Editing a nanobody against human OX-2 membrane glycoprotein

The target is the Ig-like C2-type domain of human OX-2 membrane glycoprotein: QPIVSLHYKFSEDHLNITCSATARPAPMVFWKVPRSGIENSTVTLSHPNGTTSVTSILHIKDPKNQVGKEVICQVLHLGTVTDFKQTVNKG

The starting binder is a nanobody of 121 residues: QVQLQESGGGLVQAGGSLRLSCTYSGQTSSIYAIGWFRQAPGKERETVATINIKTGATQYADAVKGRFTISRDNAKDTVYLEMNSLKPEDTAVYYCASLDYGGKDPGFSNWGQGTQVTVSS

Predicted starting complex, target first:
Amino acid sequence: QPIVSLHYKFSEDHLNITCSATARPAPMVFWKVPRSGIENSTVTLSHPNGTTSVTSILHIKDPKNQVGKEVICQVLHLGTVTDFKQTVNKG
Amino acid sequence: QVQLQESGGGLVQAGGSLRLSCTYSGQTSSIYAIGWFRQAPGKERETVATINIKTGATQYADAVKGRFTISRDNAKDTVYLEMNSLKPEDTAVYYCASLDYGGKDPGFSNWGQGTQVTVSS
């Protein structure tokens, strides 16, 4: 079972949503979004115990349309897909 | 509205090779990953290999690691499964399936009809 975290942070006029999954072999991380063209960045880190962390950061500029909406990180590992959900609130 | 079609199955002797093709069409921009799955008579369907069609990253089931290779040709909207060193226990119907956005449940949502692979001794 992958170990997964999902969190978000507002910075000025940006929203960064971070999903990290750790497993052996390396998991895959996807964002369940209406369009595939949304910009993200991904970092992969191999650990000495043979596990790999894959971290994807979804970068959203001018995010007022995202407040109150759910984001879904999908983790695919050895054919199993699990959704991790977070509602974005500004507080 | 994603359609998938497998091809390339057939009868092959143990130790032989086959290449399966999975061609996808329809709303293909929504697809994140393609997987190959197989089901032998009387057994549960099992995962063979998956590929992230955007990055090319792959995962393999232990039973096929080192013998099978999943690959993509995004220009042709096609994913391949190159199967080498085939064994009788690889005999199954092979399915491809897509993972895309918009589904209510987790999991691969669009499935092909399957192609038979038979490995004789």

The site centers on a hydrophobic patch of strand residues, target M28, F30, L76 and V81, bordered by loops with accessible backbone groups. Binder Y32, N52, L99 and F108 cover the patch, while binder Q59 hydrogen-bonds to the backbone of target A26, L76 and L78. Numbering is sequential along each chain and follows no antibody scheme.

Nothing here is measured in a lab: the structures are predicted, and each effect is judged by a model's rating of the interface. Each variant is made from, and compared with, the best binder so far, called the incumbent.

What does Y32I do in CDR1?

Prediction: It scores below the starting design, which stays the incumbent. Isoleucine still touches target F30 but cannot make the tyrosine's hydrogen bond to the backbone of target W31. Binder F37 also meets target G79. The lost bond need not be the cause, since a side chain that branches close to the backbone may simply fit poorly here.

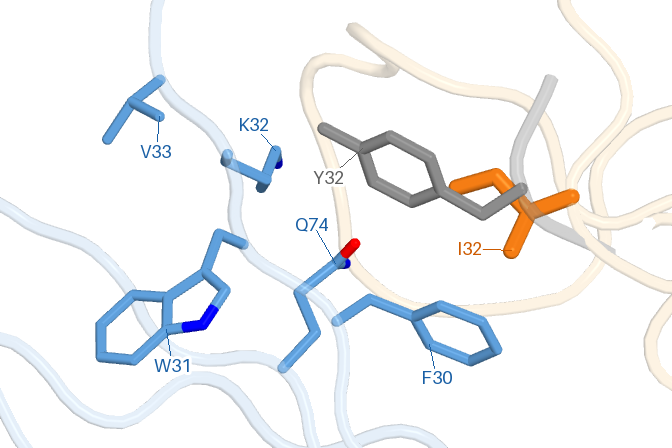
Y32I is shown near target F30 and W31, with the old side chain gray, the new one orange and target residues blue. Only one of the repeated predictions is pictured each time, with dashes for its possible hydrogen bonds; the text follows the consensus of the predictions, so the two can differ.

How does Y32L fare at the same position?

Prediction: It is a predicted gain and becomes the incumbent. Leucine also keeps target F30 and gives up the bond to target W31, while binder Y101 gains contact with target R35. Leucine and isoleucine have the same size and similar chemistry, so their opposite outcomes suggest that shape matters.

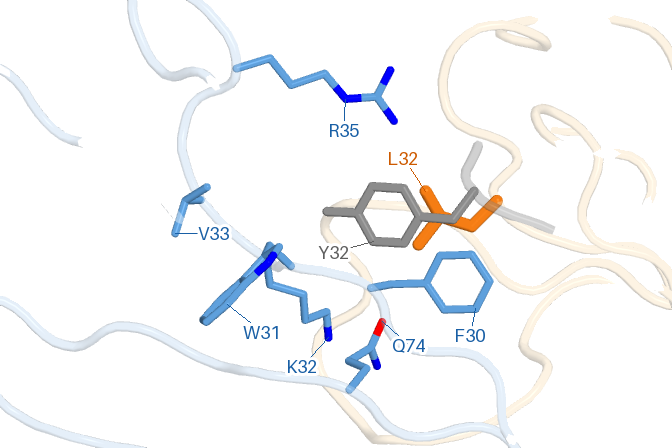
Y32L is shown with target F30, W31 and R35.

What happens with G103E+F108Y in CDR3?

Prediction: The pair is predicted to be harmful and is dropped. Binder E103 keeps the backbone hydrogen bond to target K32. Binder F108 lies against target L76, G79 and V81, but tyrosine retains only the first of these, and binder Y101 loses its bond to the backbone of target V33. Either edit could be responsible.

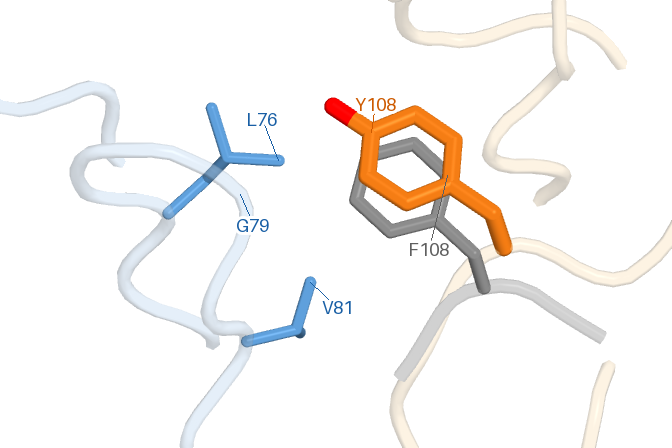
F108Y is shown with target L76, G79 and V81.

What is the effect of L32F+A33D?

Prediction: This variant scores far below the incumbent. Beforehand, binder L32 rests on target F30, and binder A33 grazes target F30 and L76. The variant cannot be placed reliably, so its contacts are unknown. A charge beside that hydrophobic surface could be costly, as could the bulkier ring.

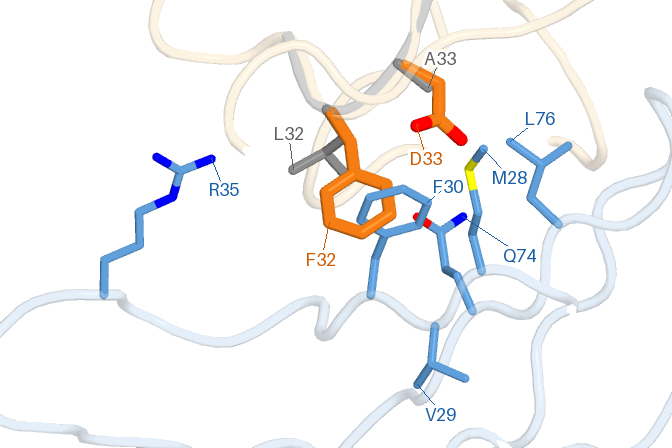
L32F+A33D is laid onto the earlier design's pose, near target M28, F30 and L76.

How does the complex respond to S30D+D100E?

Prediction: The edits are predicted to be tolerated, scoring about level with the incumbent, and are not kept. Binder S30 has no steady partner, whereas aspartate forms a salt bridge with target R35. In CDR3, glutamate loses the faint contact of binder D100 with target K32. An exposed salt bridge may barely repay the water it displaces, or the edits may offset each other.

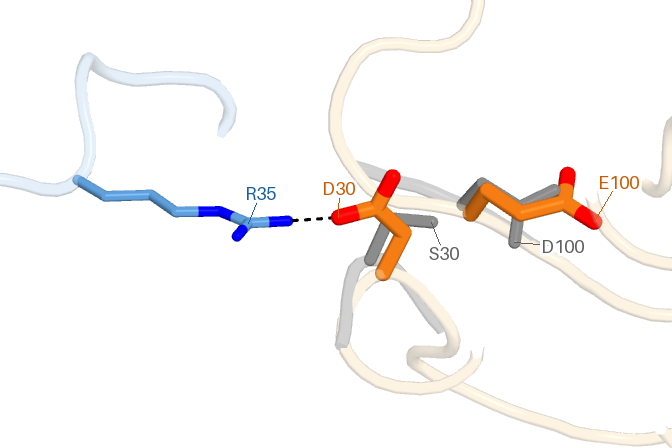
S30D+D100E is shown with target R35.

What does F108Y do on its own?

Prediction: It is a large predicted loss. Tyrosine keeps target V81 but leaves target L76 and G79, and binder P106 loses target V81. New contacts from binder T50 and Y101 do not compensate. The only chemical addition is a hydroxyl, which suggests that this nonpolar spot lacks either room or a bonding partner for it.

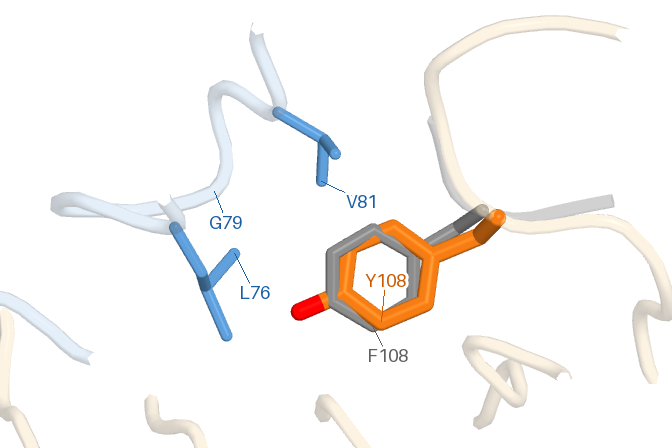
F108Y appears beside target L76, G79 and V81.

Where does L32I+L99P land?

Prediction: It is predicted to destabilize the complex severely. Binder position 32 still touches target F30, but proline at CDR3 position 99 loses that ring and keeps only target V81. The hydrogen bonds from binder Y101 and G103 to target V33 and K32 also disappear. Proline may reshape the loop, though the isoleucine probably shares the blame, given its earlier result.

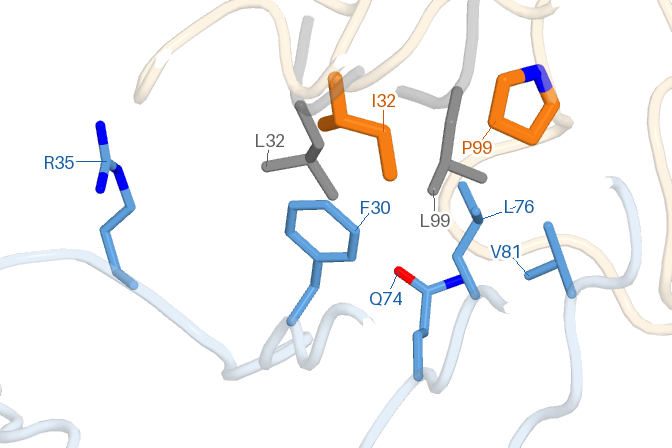
L32I+L99P is shown with target F30, L76 and V81.

What comes of L32R+T55S?

Prediction: The pair is predicted to be advantageous, and both edits enter the incumbent. Arginine keeps the contact with target F30 and adds hydrogen bonds to target Q74 and the backbone of target W31, while binder Y101 leaves target R35. Position 55 in CDR2 has no steady contact before or after. Arginine's long stem and polar tip plausibly suit the edge of the patch, but neither edit is tested alone.

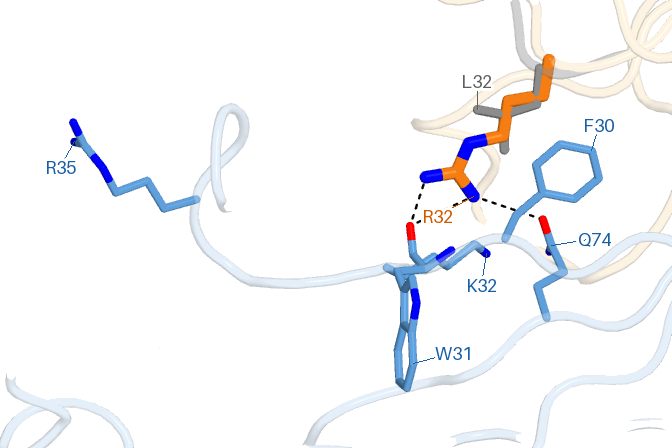
L32R is shown with target F30, W31 and Q74.

How does A57L+P106V compare?

Prediction: It scores below the incumbent. In CDR2, leucine makes fuller contact with target M28 than alanine does. In CDR3, valine touches target V81 and D83 just as proline does, and binder Y101 gains target K32 and P34. These contacts do not explain the loss.

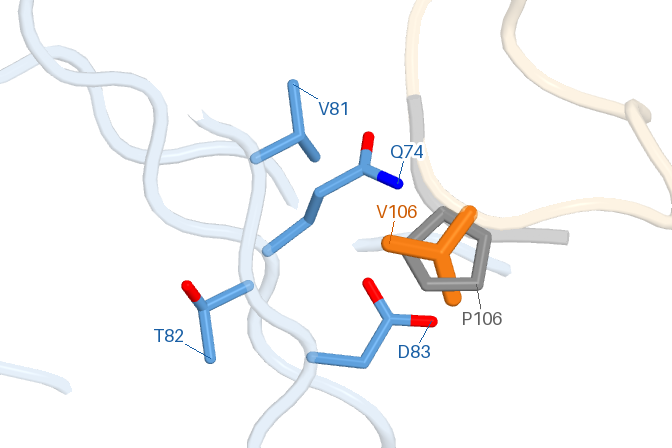
P106V is shown with target V81, T82 and D83.

What about A57F+Y101W?

Prediction: The result is a predicted loss. Binder F57 reaches target A26 and M28. Binder W101 lies against target K32 and V33 but lacks the tyrosine's hydrogen bond to the latter's backbone, and binder Q59 loses target H77. The extra aromatic surface may not make up for what is displaced.

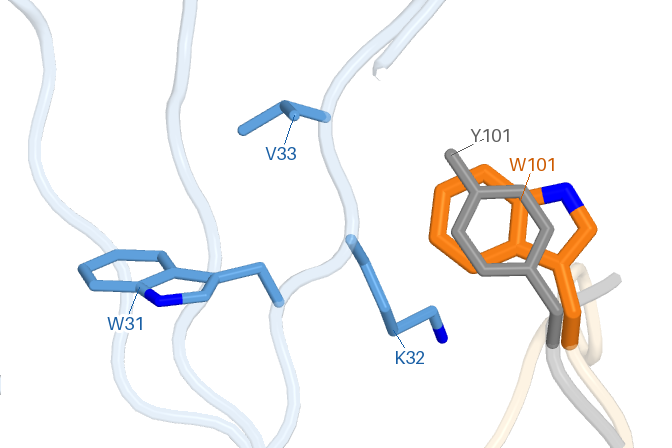
Y101W is shown with target W31, K32 and V33.

And A57R+Y101R at the same positions?

Prediction: These edits are predicted to be damaging. Binder R57 only brushes target M28 and T44. Binder R101 loses the bond to target V33 and brings a positive charge near target R35, where repulsion is plausible. Binder Q59 again loses target H77.

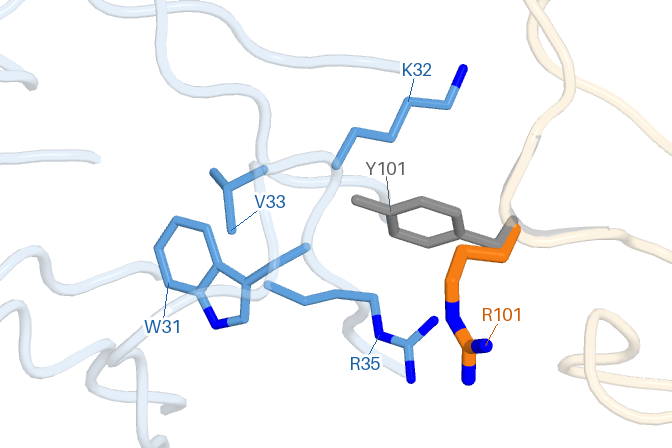
Y101R is shown with target K32, V33 and R35.

What does L99I+P106M do to the interface?

Prediction: It is predicted to destabilize the complex. Binder L99 touches target F30, Q74 and V81, whereas isoleucine meets target L76 and V81. Methionine only skims target V81 and D83, where proline sits closely. Both edits keep nonpolar side chains, so a poorer fit is the likelier explanation.

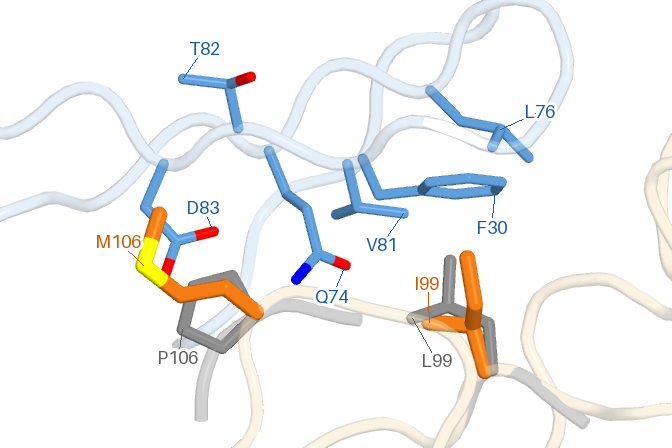
L99I+P106M is shown with target F30, Q74, L76, V81 and D83.

How does Q59E+F108T turn out?

Prediction: It scores far below the incumbent, and the model finds no dependable placement. Glutamate lacks the amide hydrogens that binder Q59 can donate to the target backbone. Threonine is probably too small to span target L76, G79 and V81 as binder F108 does. Either change could account for the drop.

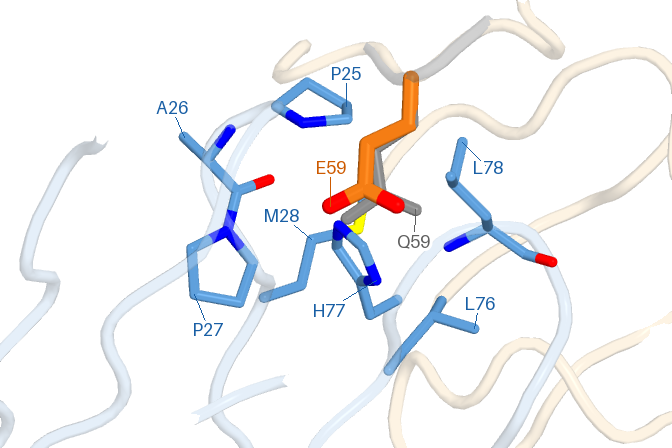
Q59E is laid onto the earlier design's pose, near target A26, L76 and L78.

What follows from R32Y, a return to the starting residue?

Prediction: The edit is predicted to be harmful. Tyrosine keeps target F30 and the bond to target W31 but lacks arginine's bond to target Q74, while binder Y101 gains contact with target V33. This single edit favors arginine over tyrosine. Hydrogen bonding is unlikely to be the whole reason, since leucine also scores above tyrosine.

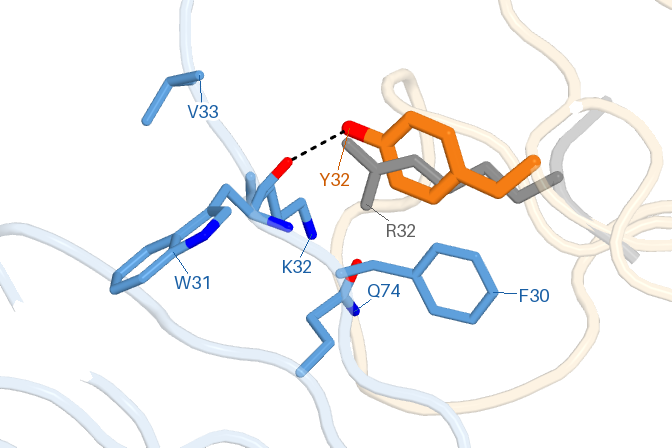
R32Y is shown with target F30, W31 and Q74.

What is the verdict on Q59M+F108Y?

Prediction: The pair is predicted to be highly damaging. Methionine lies among much the same target residues as glutamine, but the bonds to the backbone of target A26, L76 and L78 are gone. Binder Y108 loses target G79, and binder T50 gains target M28. Because F108Y alone is a large loss on an earlier incumbent, methionine's share is uncertain.

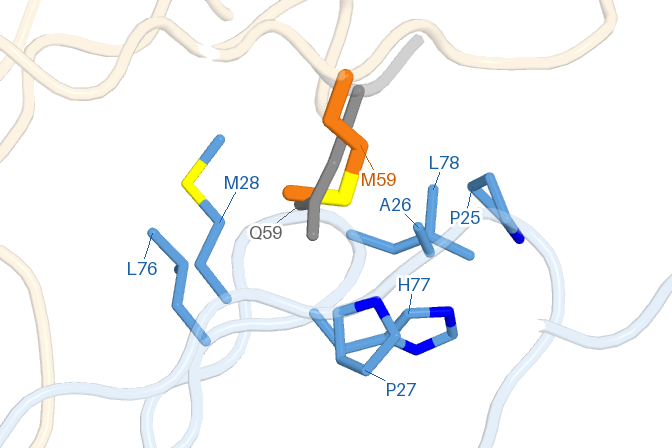
Q59M is shown with target A26, M28, L76 and L78.

How does R32V+Q59F fare?

Prediction: It brings a large predicted loss, with no trustworthy binding geometry. Neither new side chain can make the hydrogen bonds that binder R32 forms with target W31 and Q74, or that binder Q59 forms with the target backbone. Their removal is a possible cause, as is crowding by the ring.

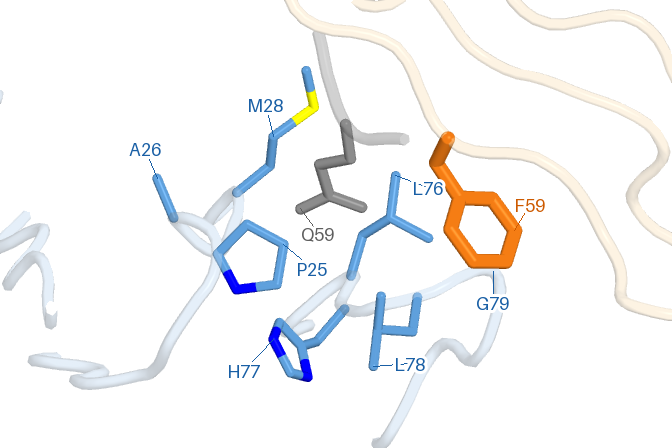
Q59F is shown with target A26, M28, L76 and L78.

What happens with R32L+G107S?

Prediction: It scores above the incumbent and replaces it. Leucine keeps target F30 and gives up the bonds to target W31 and Q74. Serine in CDR3, like the glycine before it, only grazes target V81, and binder Y101 gains target K32. The contacts do not clearly explain the gain. Serine might steady the loop beside binder F108, but it is never tested alone.

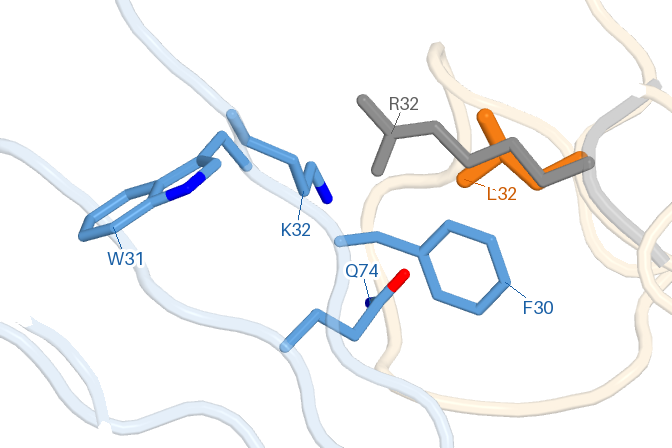
R32L is shown with target F30, W31, K32 and Q74.

What does N52L+Q59F do in CDR2?

Prediction: It is predicted to be very harmful and is dropped. In the incumbent, binder N52 lies against target M28 and F30, and binder Q59 bonds to the target backbone. The variant's placement is too uncertain to give contacts. Losing the glutamine's bonds would fit the other results at that position, though N52L may contribute.

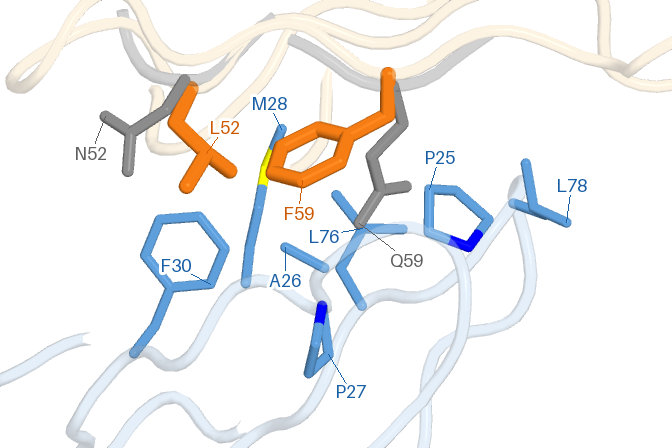
N52L+Q59F is laid onto the earlier design's pose, near target A26, M28, F30 and L78.

The best design carries Y32L+T55S+G107S, scores far above the start and has a confidently predicted interface: QVQLQESGGGLVQAGGSLRLSCTYSGQTSSILAIGWFRQAPGKERETVATINIKSGATQYADAVKGRFTISRDNAKDTVYLEMNSLKPEDTAVYYCASLDYGGKDPSFSNWGQGTQVTVSS

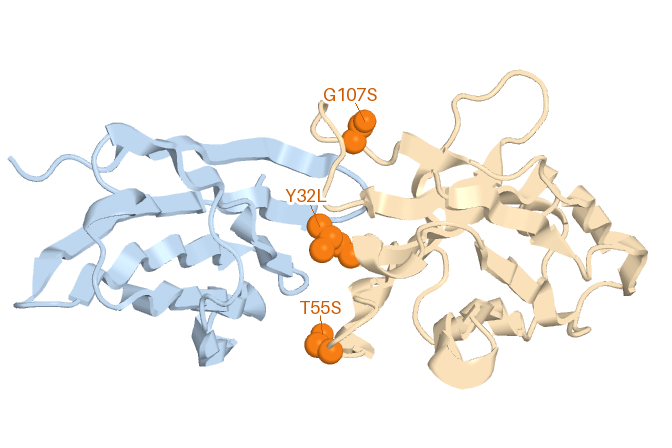
The final complex is shown with the target pale blue, the binder pale orange and the side chains that differ from the start as orange spheres.

What does this target want from a binder?

The predictions favor closely fitted nonpolar side chains over the central patch: binder F108 against target L76, G79 and V81, binder L99 against target F30, Q74 and V81, and binder P106 along target V81, T82 and D83. At binder position 32, beside target F30, leucine and arginine each score above tyrosine, and isoleucine scores below it.

Around the patch, the favored design relies on hydrogen bonds involving backbone. Binder Q59 bonds to target A26, L76 and L78, and every variant replacing it scores far lower, although each carries a second edit. Binder T47 in the framework bonds to target L78, binder Y101 to target V33 and binder G103 to target K32, while binder N52 covers target M28 and F30.

The clearest thing to avoid is tyrosine at binder position 108. Paired edits also argue, less directly, against losing the binder's amide at 59, placing proline at 99 or aspartate at 33, enlarging position 57, or bringing a positive charge near target R35. Added contacts alone do not reliably bring a predicted gain.